Interviewer: The target is a NUDIX hydrolase from the Bacteroidota/Chlorobiota group: MPGYFPHFLILKLATLLYIKNSKNEFLLLERAKDPNKGLVSPPGGKLKTDIPESPFACAVREANEECGLVSDCNDWKLRGIITEFEYPALGNIMIFIMEYKKPFDTLPNEFSEGKFKFVSPENFKNYNIPETDKLFLWNFVLNNDDFFSIHIDCSVNPYKLTTEVK

The starting antibody Fv, numbered sequentially along each chain, is: VH: QVQLKESGPGLVAPSQSLSITCTVSGFPLTRYNVHWVRQPPGKGLEWLGVITSSGIAAYNSALMSRLSINRDNSKSQVFLKLNSLQTDDTAIYYCARGSHDDDDYFEYWGQGTLVTVSA VL: DIQMTQSPASLSASVGETVTITCRASENIMAELAWYQHKQGKSPQLLVYNAIYLEEGVPSRFSGSGSGTQFSLKINSLQPEDFGSYYCQHYVELPLTFGGGTKLEIK

Structure prediction before any mutation:
Amino acid sequence: MPGYFPHFLILKLATLLYIKNSKNEFLLLERAKDPNKGLVSPPGGKLKTDIPESPFACAVREANEECGLVSDCNDWKLRGIITEFEYPALGNIMIFIMEYKKPFDTLPNEFSEGKFKFVSPENFKNYNIPETDKLFLWNFVLNNDDFFSIHIDCSVNPYKLTTEVK
Amino acid sequence: QVQLKESGPGLVAPSQSLSITCTVSGFPLTRYNVHWVRQPPGKGLEWLGVITSSGIAAYNSALMSRLSINRDNSKSQVFLKLNSLQTDDTAIYYCARGSHDDDDYFEYWGQGTLVTVSA
Amino acid sequence: DIQMTQSPASLSASVGETVTITCRASENIMAELAWYQHKQGKSPQLLVYNAIYLEEGVPSRFSGSGSGTQFSLKINSLQPEDFGSYYCQHYVELPLTFGGGTKLEIK
């Protein structure tokens, strides 16, 4: 009988929002809740798959909901795509790296999910940055302005990076 | 403060329709999924359906021919309708809110409303 | 549809004991599993989400474990308020399904 779908057919879709102030500091969220409690990373969230949302529509919605940043889809640039195979607890994920084209200088209010900070990249060592962001993602975000595509195999240790487009 | 509260008819005759209203406060219906769950006497929890933050409904397949879920965002209300009632539809009916990160586990539940289907 | 098989269906234990309740999924659900406590006359209360994380306000004597298809809820040093029913629930896809429940009674 049809109807059995192994978990590897389930793909989660999410955005990460890269927002900078006029001082080139990134808006990061120190998470107050598990699973990522204490980790410092960009805001973002899952795409609504029932509409469905594009990564641009998701960025507009998530930025407003979490950061109070009101924008249009044209204010966002798709910097890259990340696929993660068998990420712990979550499985297969496609992440859209969305860059806000304008400076945003307002520190958003603290809320139940965490506290926002503007962080200069040279100070990342002072914060609990997720391992994949530290090893891979920040290098691509910081080191060129072009679109990138990477694949991370999280089923092996250490995680295996494949650069598809740079 | 997040709250959900069900309001239903109490006693309903077989073959009639059940209508339950879930009134929510402390969050907008446009940001969270709202689910319906019931528990028949002496039995476990049964998921009935959801209305998503986008306003799209999905149903337990065993009930989908008889079940509809709608909402009114401006009134912060979600509505459950179950047609062609039978005595085994007797249960406590709950509405529940999905998680803040768009997962369908239920951080907040209403107090529940007992619906008895009896001649 | 994903079926959740919960065991035991009922369990008797004394205050101060440690108990473990198990839940098996019919297919891999990664860690998209929640545990609920349900006391008679009250609404269900979330205990654990994402298989292992405690909801805010839940005592640390509760712990969840497992991934894939096998999951457990452990309650260390049972307290009088812990007696009631417990349910697992997956949320990997629709339809959502609950385990059959475990009734935890005082011995």

Designer: Every structure and outcome here is a computed prediction rather than a measurement.

Interviewer: Heavy-chain S53 and S54 hydrogen-bond to target K48 and D50 respectively. Light-chain A31 touches target A89, and light-chain Y53 lies against target D34 and P35. What is the net effect of heavy-chain S53F+S54R with light-chain A31D+Y53H?

Designer: A large net loss in predicted binding. No reliable pose emerges, so contacts cannot identify the change responsible.

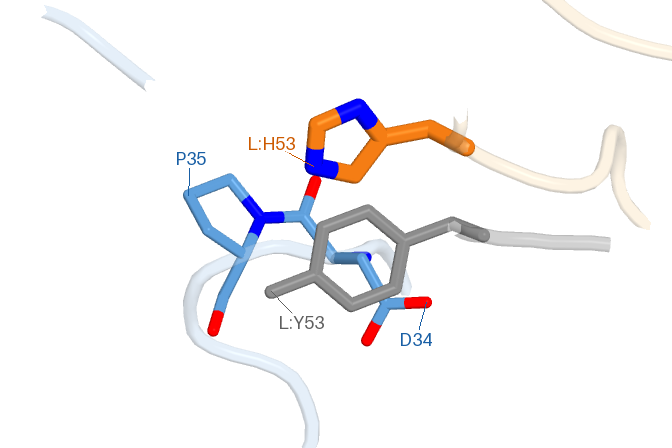
Light-chain Y53H beside target D34 and P35, with the old side chain gray, the new one orange and target residues blue. Throughout, dashed lines are the polar contacts of just the one model drawn; the discussion ignores those that don't recur across predictions.

Interviewer: Heavy-chain S54 also rests against target I51. What's the verdict on S54D alone?

Designer: Unfavourable, with much weaker predicted binding. The pose is uncertain, but target D50 probably suits a small neutral hydroxyl better than another negative charge.

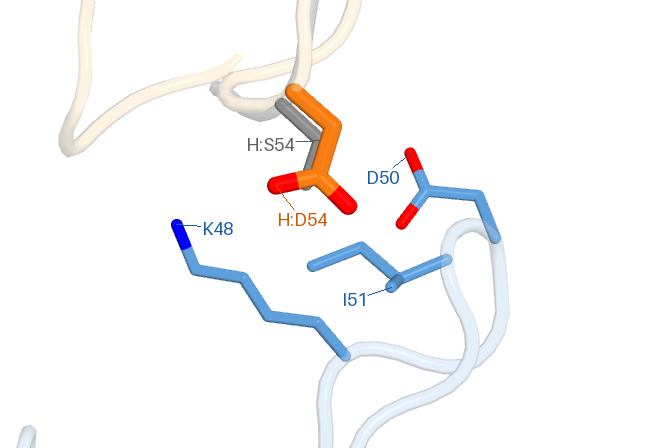
Heavy-chain S54D, laid onto the earlier pose, near target K48, D50 and I51.

Interviewer: Light-chain E32 forms a salt bridge with target K12, and light-chain framework residue Y49 grazes target D34. Is E32Y+Y49I an upgrade?

Designer: No, more of a predicted sidegrade, so the starting design stays. The new tyrosine lies against target K12 and L90 and hydrogen-bonds to the L90 backbone, while the isoleucine finds no lasting contact. The pose shifts, and heavy-chain T30 loses its backbone bond to target K48. Gains and losses may cancel.

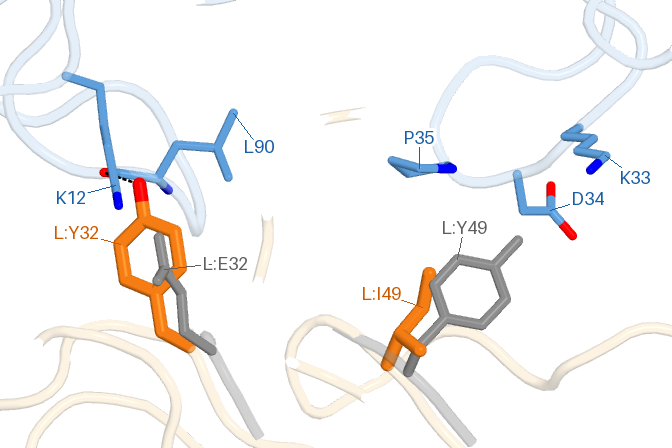
Light-chain E32Y+Y49I with target K12, D34 and L90.

Interviewer: Light-chain M30 leans on target H7. Give me a call on M30F: keep, cut, or indifferent?

Designer: Indifferent; predicted binding is flat, and methionine stays. The ring sits against target L90 and G91, and light-chain A31 gains a backbone hydrogen bond with target A89. This looks like an even trade of contacts.

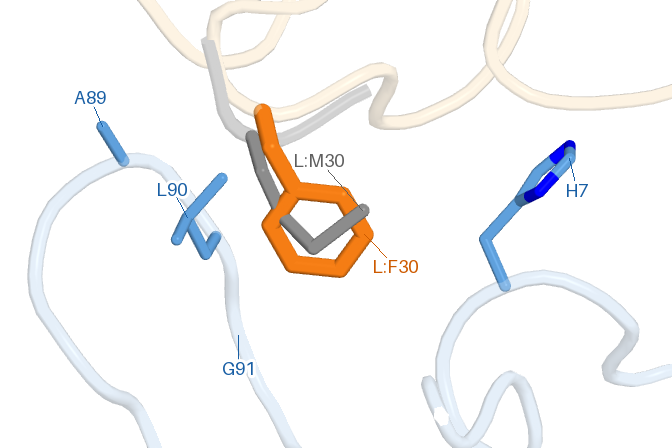
Light-chain M30F among target H7, A89, L90 and G91.

Interviewer: In the model, does light-chain M30I+E32Y, replacing those partners of target H7 and K12, tighten or loosen the complex?

Designer: It tightens the modelled complex, giving the best design so far. Isoleucine meets target L90 and G91, while tyrosine again contacts K12 and L90 and bonds to the L90 backbone. Covering this nonpolar patch probably outweighs the lost salt bridge, though neither change earns credit alone.

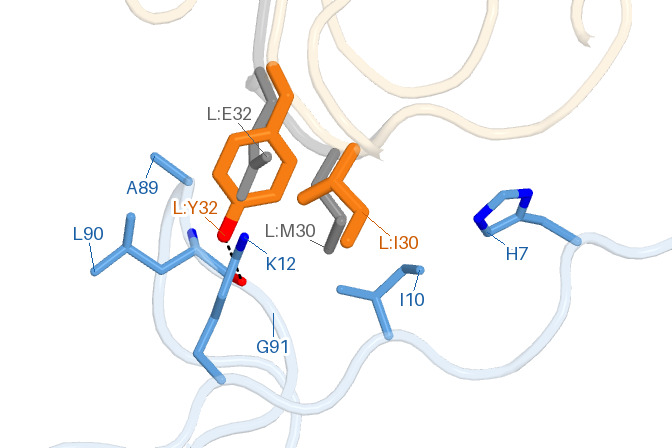
Light-chain M30I+E32Y with target H7, K12, L90 and G91.

Interviewer: In that design, heavy-chain R31 touches target E65, heavy-chain S54 and I56 meet target D50, and light-chain A31 meets target A89. What is the net effect of heavy-chain R31P+S54T+I56L with light-chain A31S?

Designer: A net loss in predicted binding, despite new salt bridges elsewhere. Proline only brushes target K48 and E65, while the other replacements preserve their contacts. Removing a positive charge beside an acidic helix may be the cost.

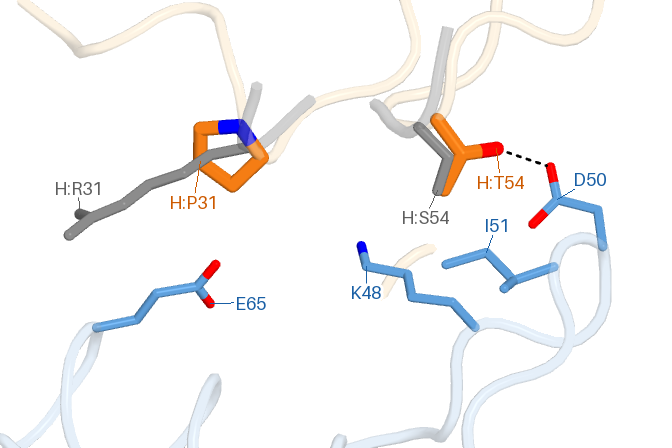
Heavy-chain R31P+S54T near target K48, D50, I51 and E65.

Interviewer: Heavy-chain H100, in CDR-H3, rests on target E113. Is H100Y an upgrade?

Designer: Yes, a predicted upgrade, and it carries forward. Tyrosine hydrogen-bonds to target E66 and fits against E66, F111 and E113. Its longer reach and terminal hydroxyl probably span a gap that histidine cannot.

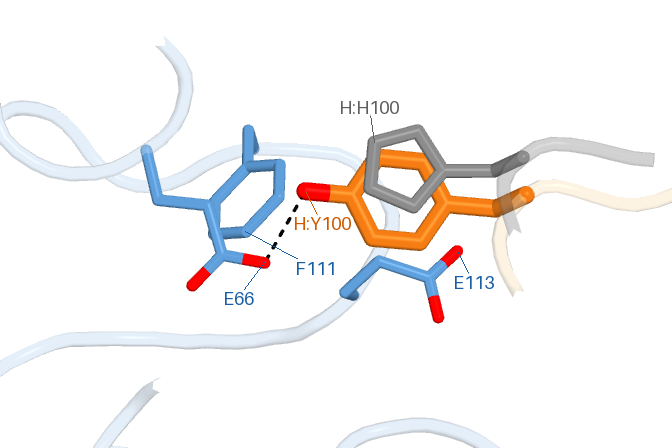
Heavy-chain H100Y with target E66, F111 and E113.

Interviewer: Heavy-chain A57P+A58S+Y100H with light-chain Y32A replaces two alanines without steady contacts, plus the tyrosines bonded to target E66 and L90. Keep, cut, or indifferent?

Designer: Cut; predicted binding worsens. Histidine bonds to target E113 but misses E66 and F111, and light-chain A32 holds no contact. Losing the tyrosines is the likeliest cause.

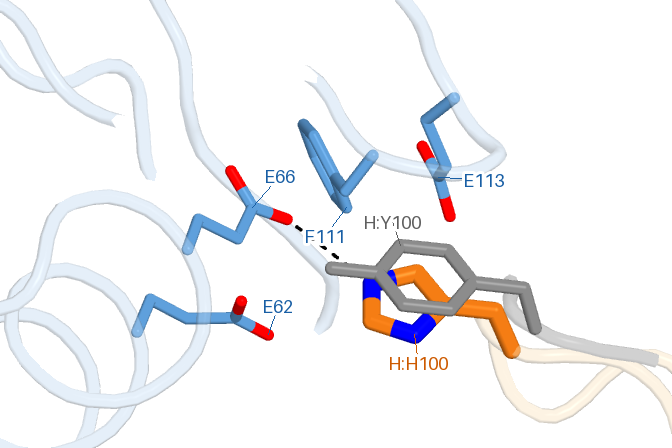
Heavy-chain Y100H near target E62, E66, F111 and E113.

Interviewer: Consider heavy-chain A58K+D104N with light-chain E93D+L96V. Of the old residues, only light-chain E93 steadily touches the target, at H7. Does the modelled complex tighten or loosen?

Designer: It tightens in the model, making this the best design so far. Light-chain D93 grazes target I10, and the other new residues lack steady contacts. Elsewhere, heavy-chain R31 gains a salt bridge to target E62, and light-chain I30 settles against target L90. The benefit may be indirect and cannot be assigned to one change.

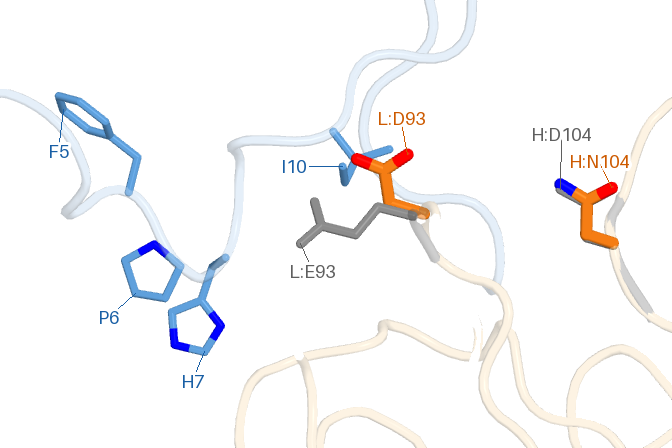
Light-chain E93D and heavy-chain D104N with target F5, P6, H7 and I10.

Interviewer: Light-chain Y49 now bonds to the target D34 backbone, and heavy-chain S54 still holds target D50 and I51. What is the net effect of heavy-chain S54G with light-chain Y49L?

Designer: A large net loss in predicted binding. Glycine scarcely reaches target D50, leucine loses contact, and the salt bridge to target E62 disappears. Removing both hydrogen-bonding hydroxyls plausibly contributes.

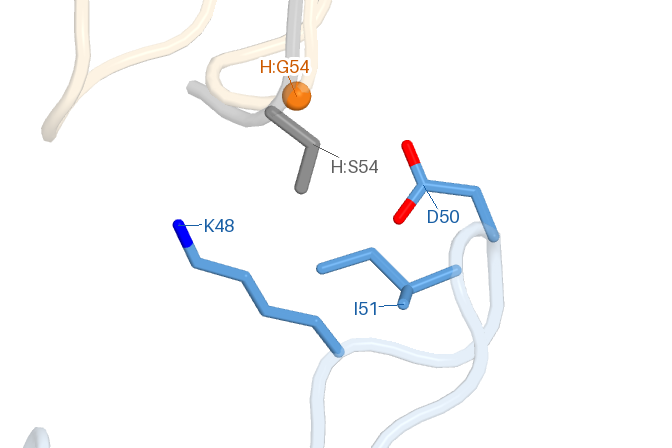
Heavy-chain S54G beside target K48, D50 and I51.

Interviewer: What's the verdict on heavy-chain S53T+I56N with light-chain A31G+Y49D? In order, the old residues graze target K48, touch D50, touch A89 and bond to D34.

Designer: Unfavourable, with weaker predicted binding. Threonine hydrogen-bonds to target K48 and asparagine to the D50 backbone. But glycine only skims target A89, aspartate loses D34, and heavy-chain D101 loses its backbone bond to target K46. The added bonds apparently cannot compensate.

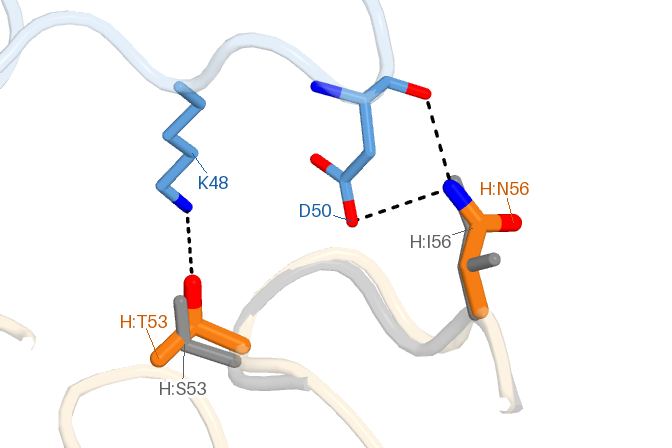
Heavy-chain S53T+I56N with target K48 and D50.

Interviewer: Heavy-chain P28 and N33 lack steady contacts, heavy-chain Y100 bonds to target E66, and light-chain A31 touches target A89. Is heavy-chain P28S+N33E+Y100H with light-chain A31G an upgrade?

Designer: No, a large predicted downgrade. Histidine rests on target K33 and E113, and glycine hardly meets A89. Target E62 loses its salt bridge and has heavy-chain D102 nearby. Charge repulsion may compound the tyrosine's loss, although other like-charge pairs separate and target K12 gains a salt bridge.

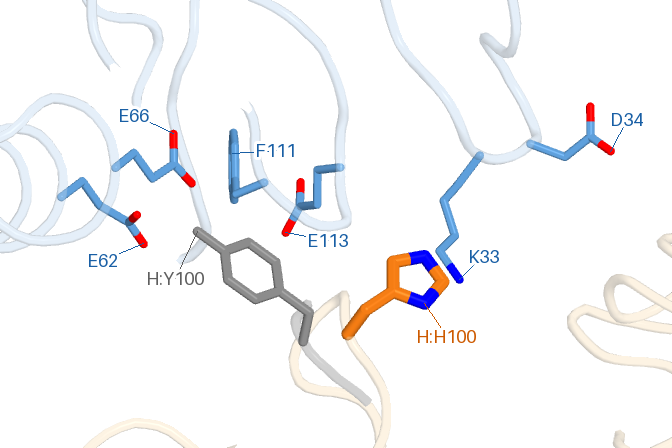
Heavy-chain Y100H among target K33, E62, E66, F111 and E113.

Interviewer: Light-chain Y53 lies against target D34 and P35. Your call on Y53D: keep, cut, or indifferent?

Designer: Cut; predicted binding worsens. Aspartate touches both residues but brings negative charge beside target D34, and light-chain I30 slips off target A89 and L90. This loop probably prefers a neutral ring.

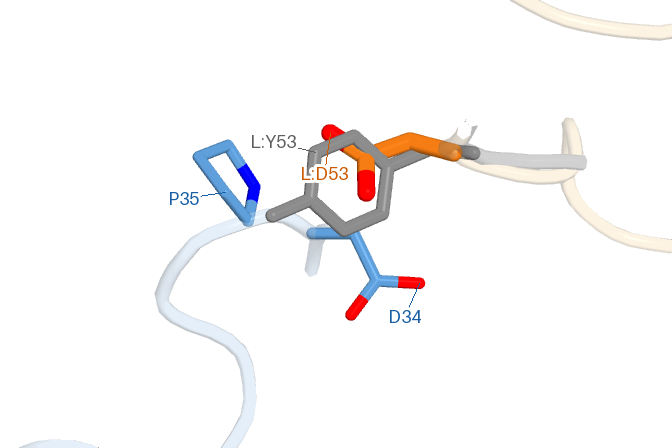
Light-chain Y53D beside target D34 and P35.

Interviewer: Heavy-chain Y100N with light-chain Y49H replaces the tyrosines bonded to target E66 and D34. Does that tighten or loosen the complex?

Designer: It loosens the modelled complex greatly. Asparagine bonds to target S112 and E113 but leaves E66 and F111, and histidine only brushes D34. The bridge to target E62 and the backbone bond to K46 also go. These shorter side chains probably cannot match tyrosine's reach and surface.

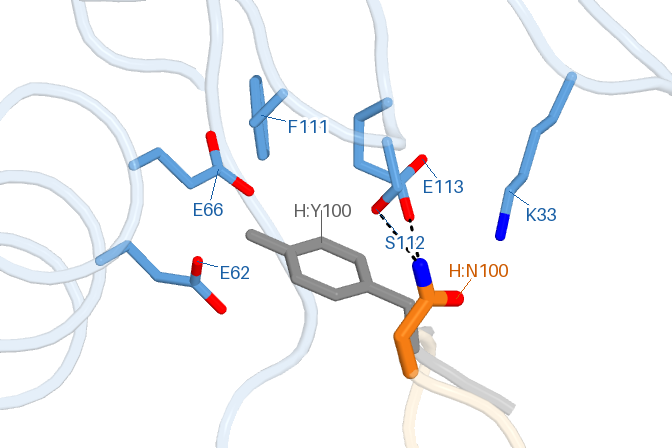
Heavy-chain Y100N with target E66, F111, S112 and E113.

Interviewer: Heavy-chain R31 pairs with target E62 and E65, close to R61, while light-chain Y32 contacts target K12 and L90. What is the net effect of heavy-chain R31K with light-chain Y32H?

Designer: A net loss in predicted binding. Lysine touches target E65 without either salt bridge. Histidine bonds to target K12 and touches L90 but lacks the backbone bond. Preserving charge or aromaticity seems insufficient when the geometry differs.

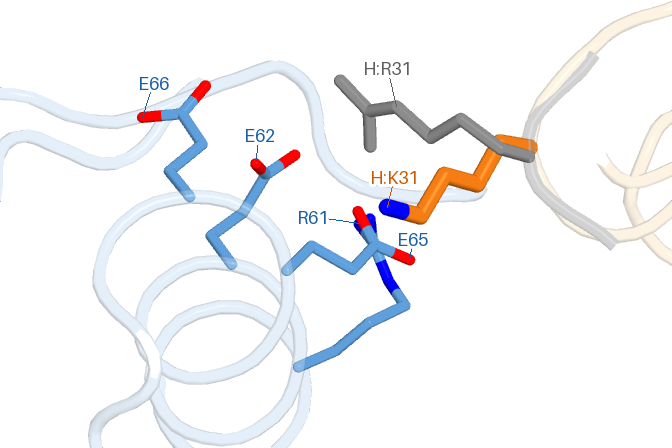
Heavy-chain R31K near target R61, E62, E65 and E66.

Interviewer: Which design is best overall?

Designer: The one carrying heavy-chain A58K+H100Y+D104N and light-chain M30I+E32Y+E93D+L96V. It is predicted to bind far better than the start, with a confidently modelled interface: VH: QVQLKESGPGLVAPSQSLSITCTVSGFPLTRYNVHWVRQPPGKGLEWLGVITSSGIAKYNSALMSRLSINRDNSKSQVFLKLNSLQTDDTAIYYCARGSYDDDNYFEYWGQGTLVTVSA VL: DIQMTQSPASLSASVGETVTITCRASENIIAYLAWYQHKQGKSPQLLVYNAIYLEEGVPSRFSGSGSGTQFSLKINSLQPEDFGSYYCQHYVDLPVTFGGGTKLEIK

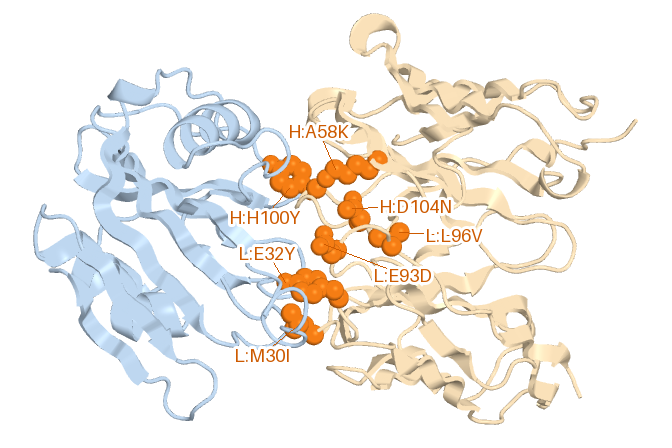
The final complex, with the target pale blue, the binder pale orange and side chains that differ from the start as orange spheres.

Interviewer: What does this target want from a binder?

Designer: The predictions favour tyrosines that combine packing with hydrogen bonding, most clearly heavy-chain Y100 against target E66, F111 and E113. Grouped changes suggest the same for light-chain Y32 at target L90 and light-chain Y49 at target D34. They also support nonpolar light-chain I30 and A31 along target A89 to G91, and heavy-chain R31 facing target E62 and E65.

Target D50 appears to suit the small hydroxyl side chain of heavy-chain S54, and target D34 and P35 the ring of light-chain Y53. The predictions disfavour aspartate at either position, and trading the interface tyrosines for smaller residues, even when new hydrogen bonds form.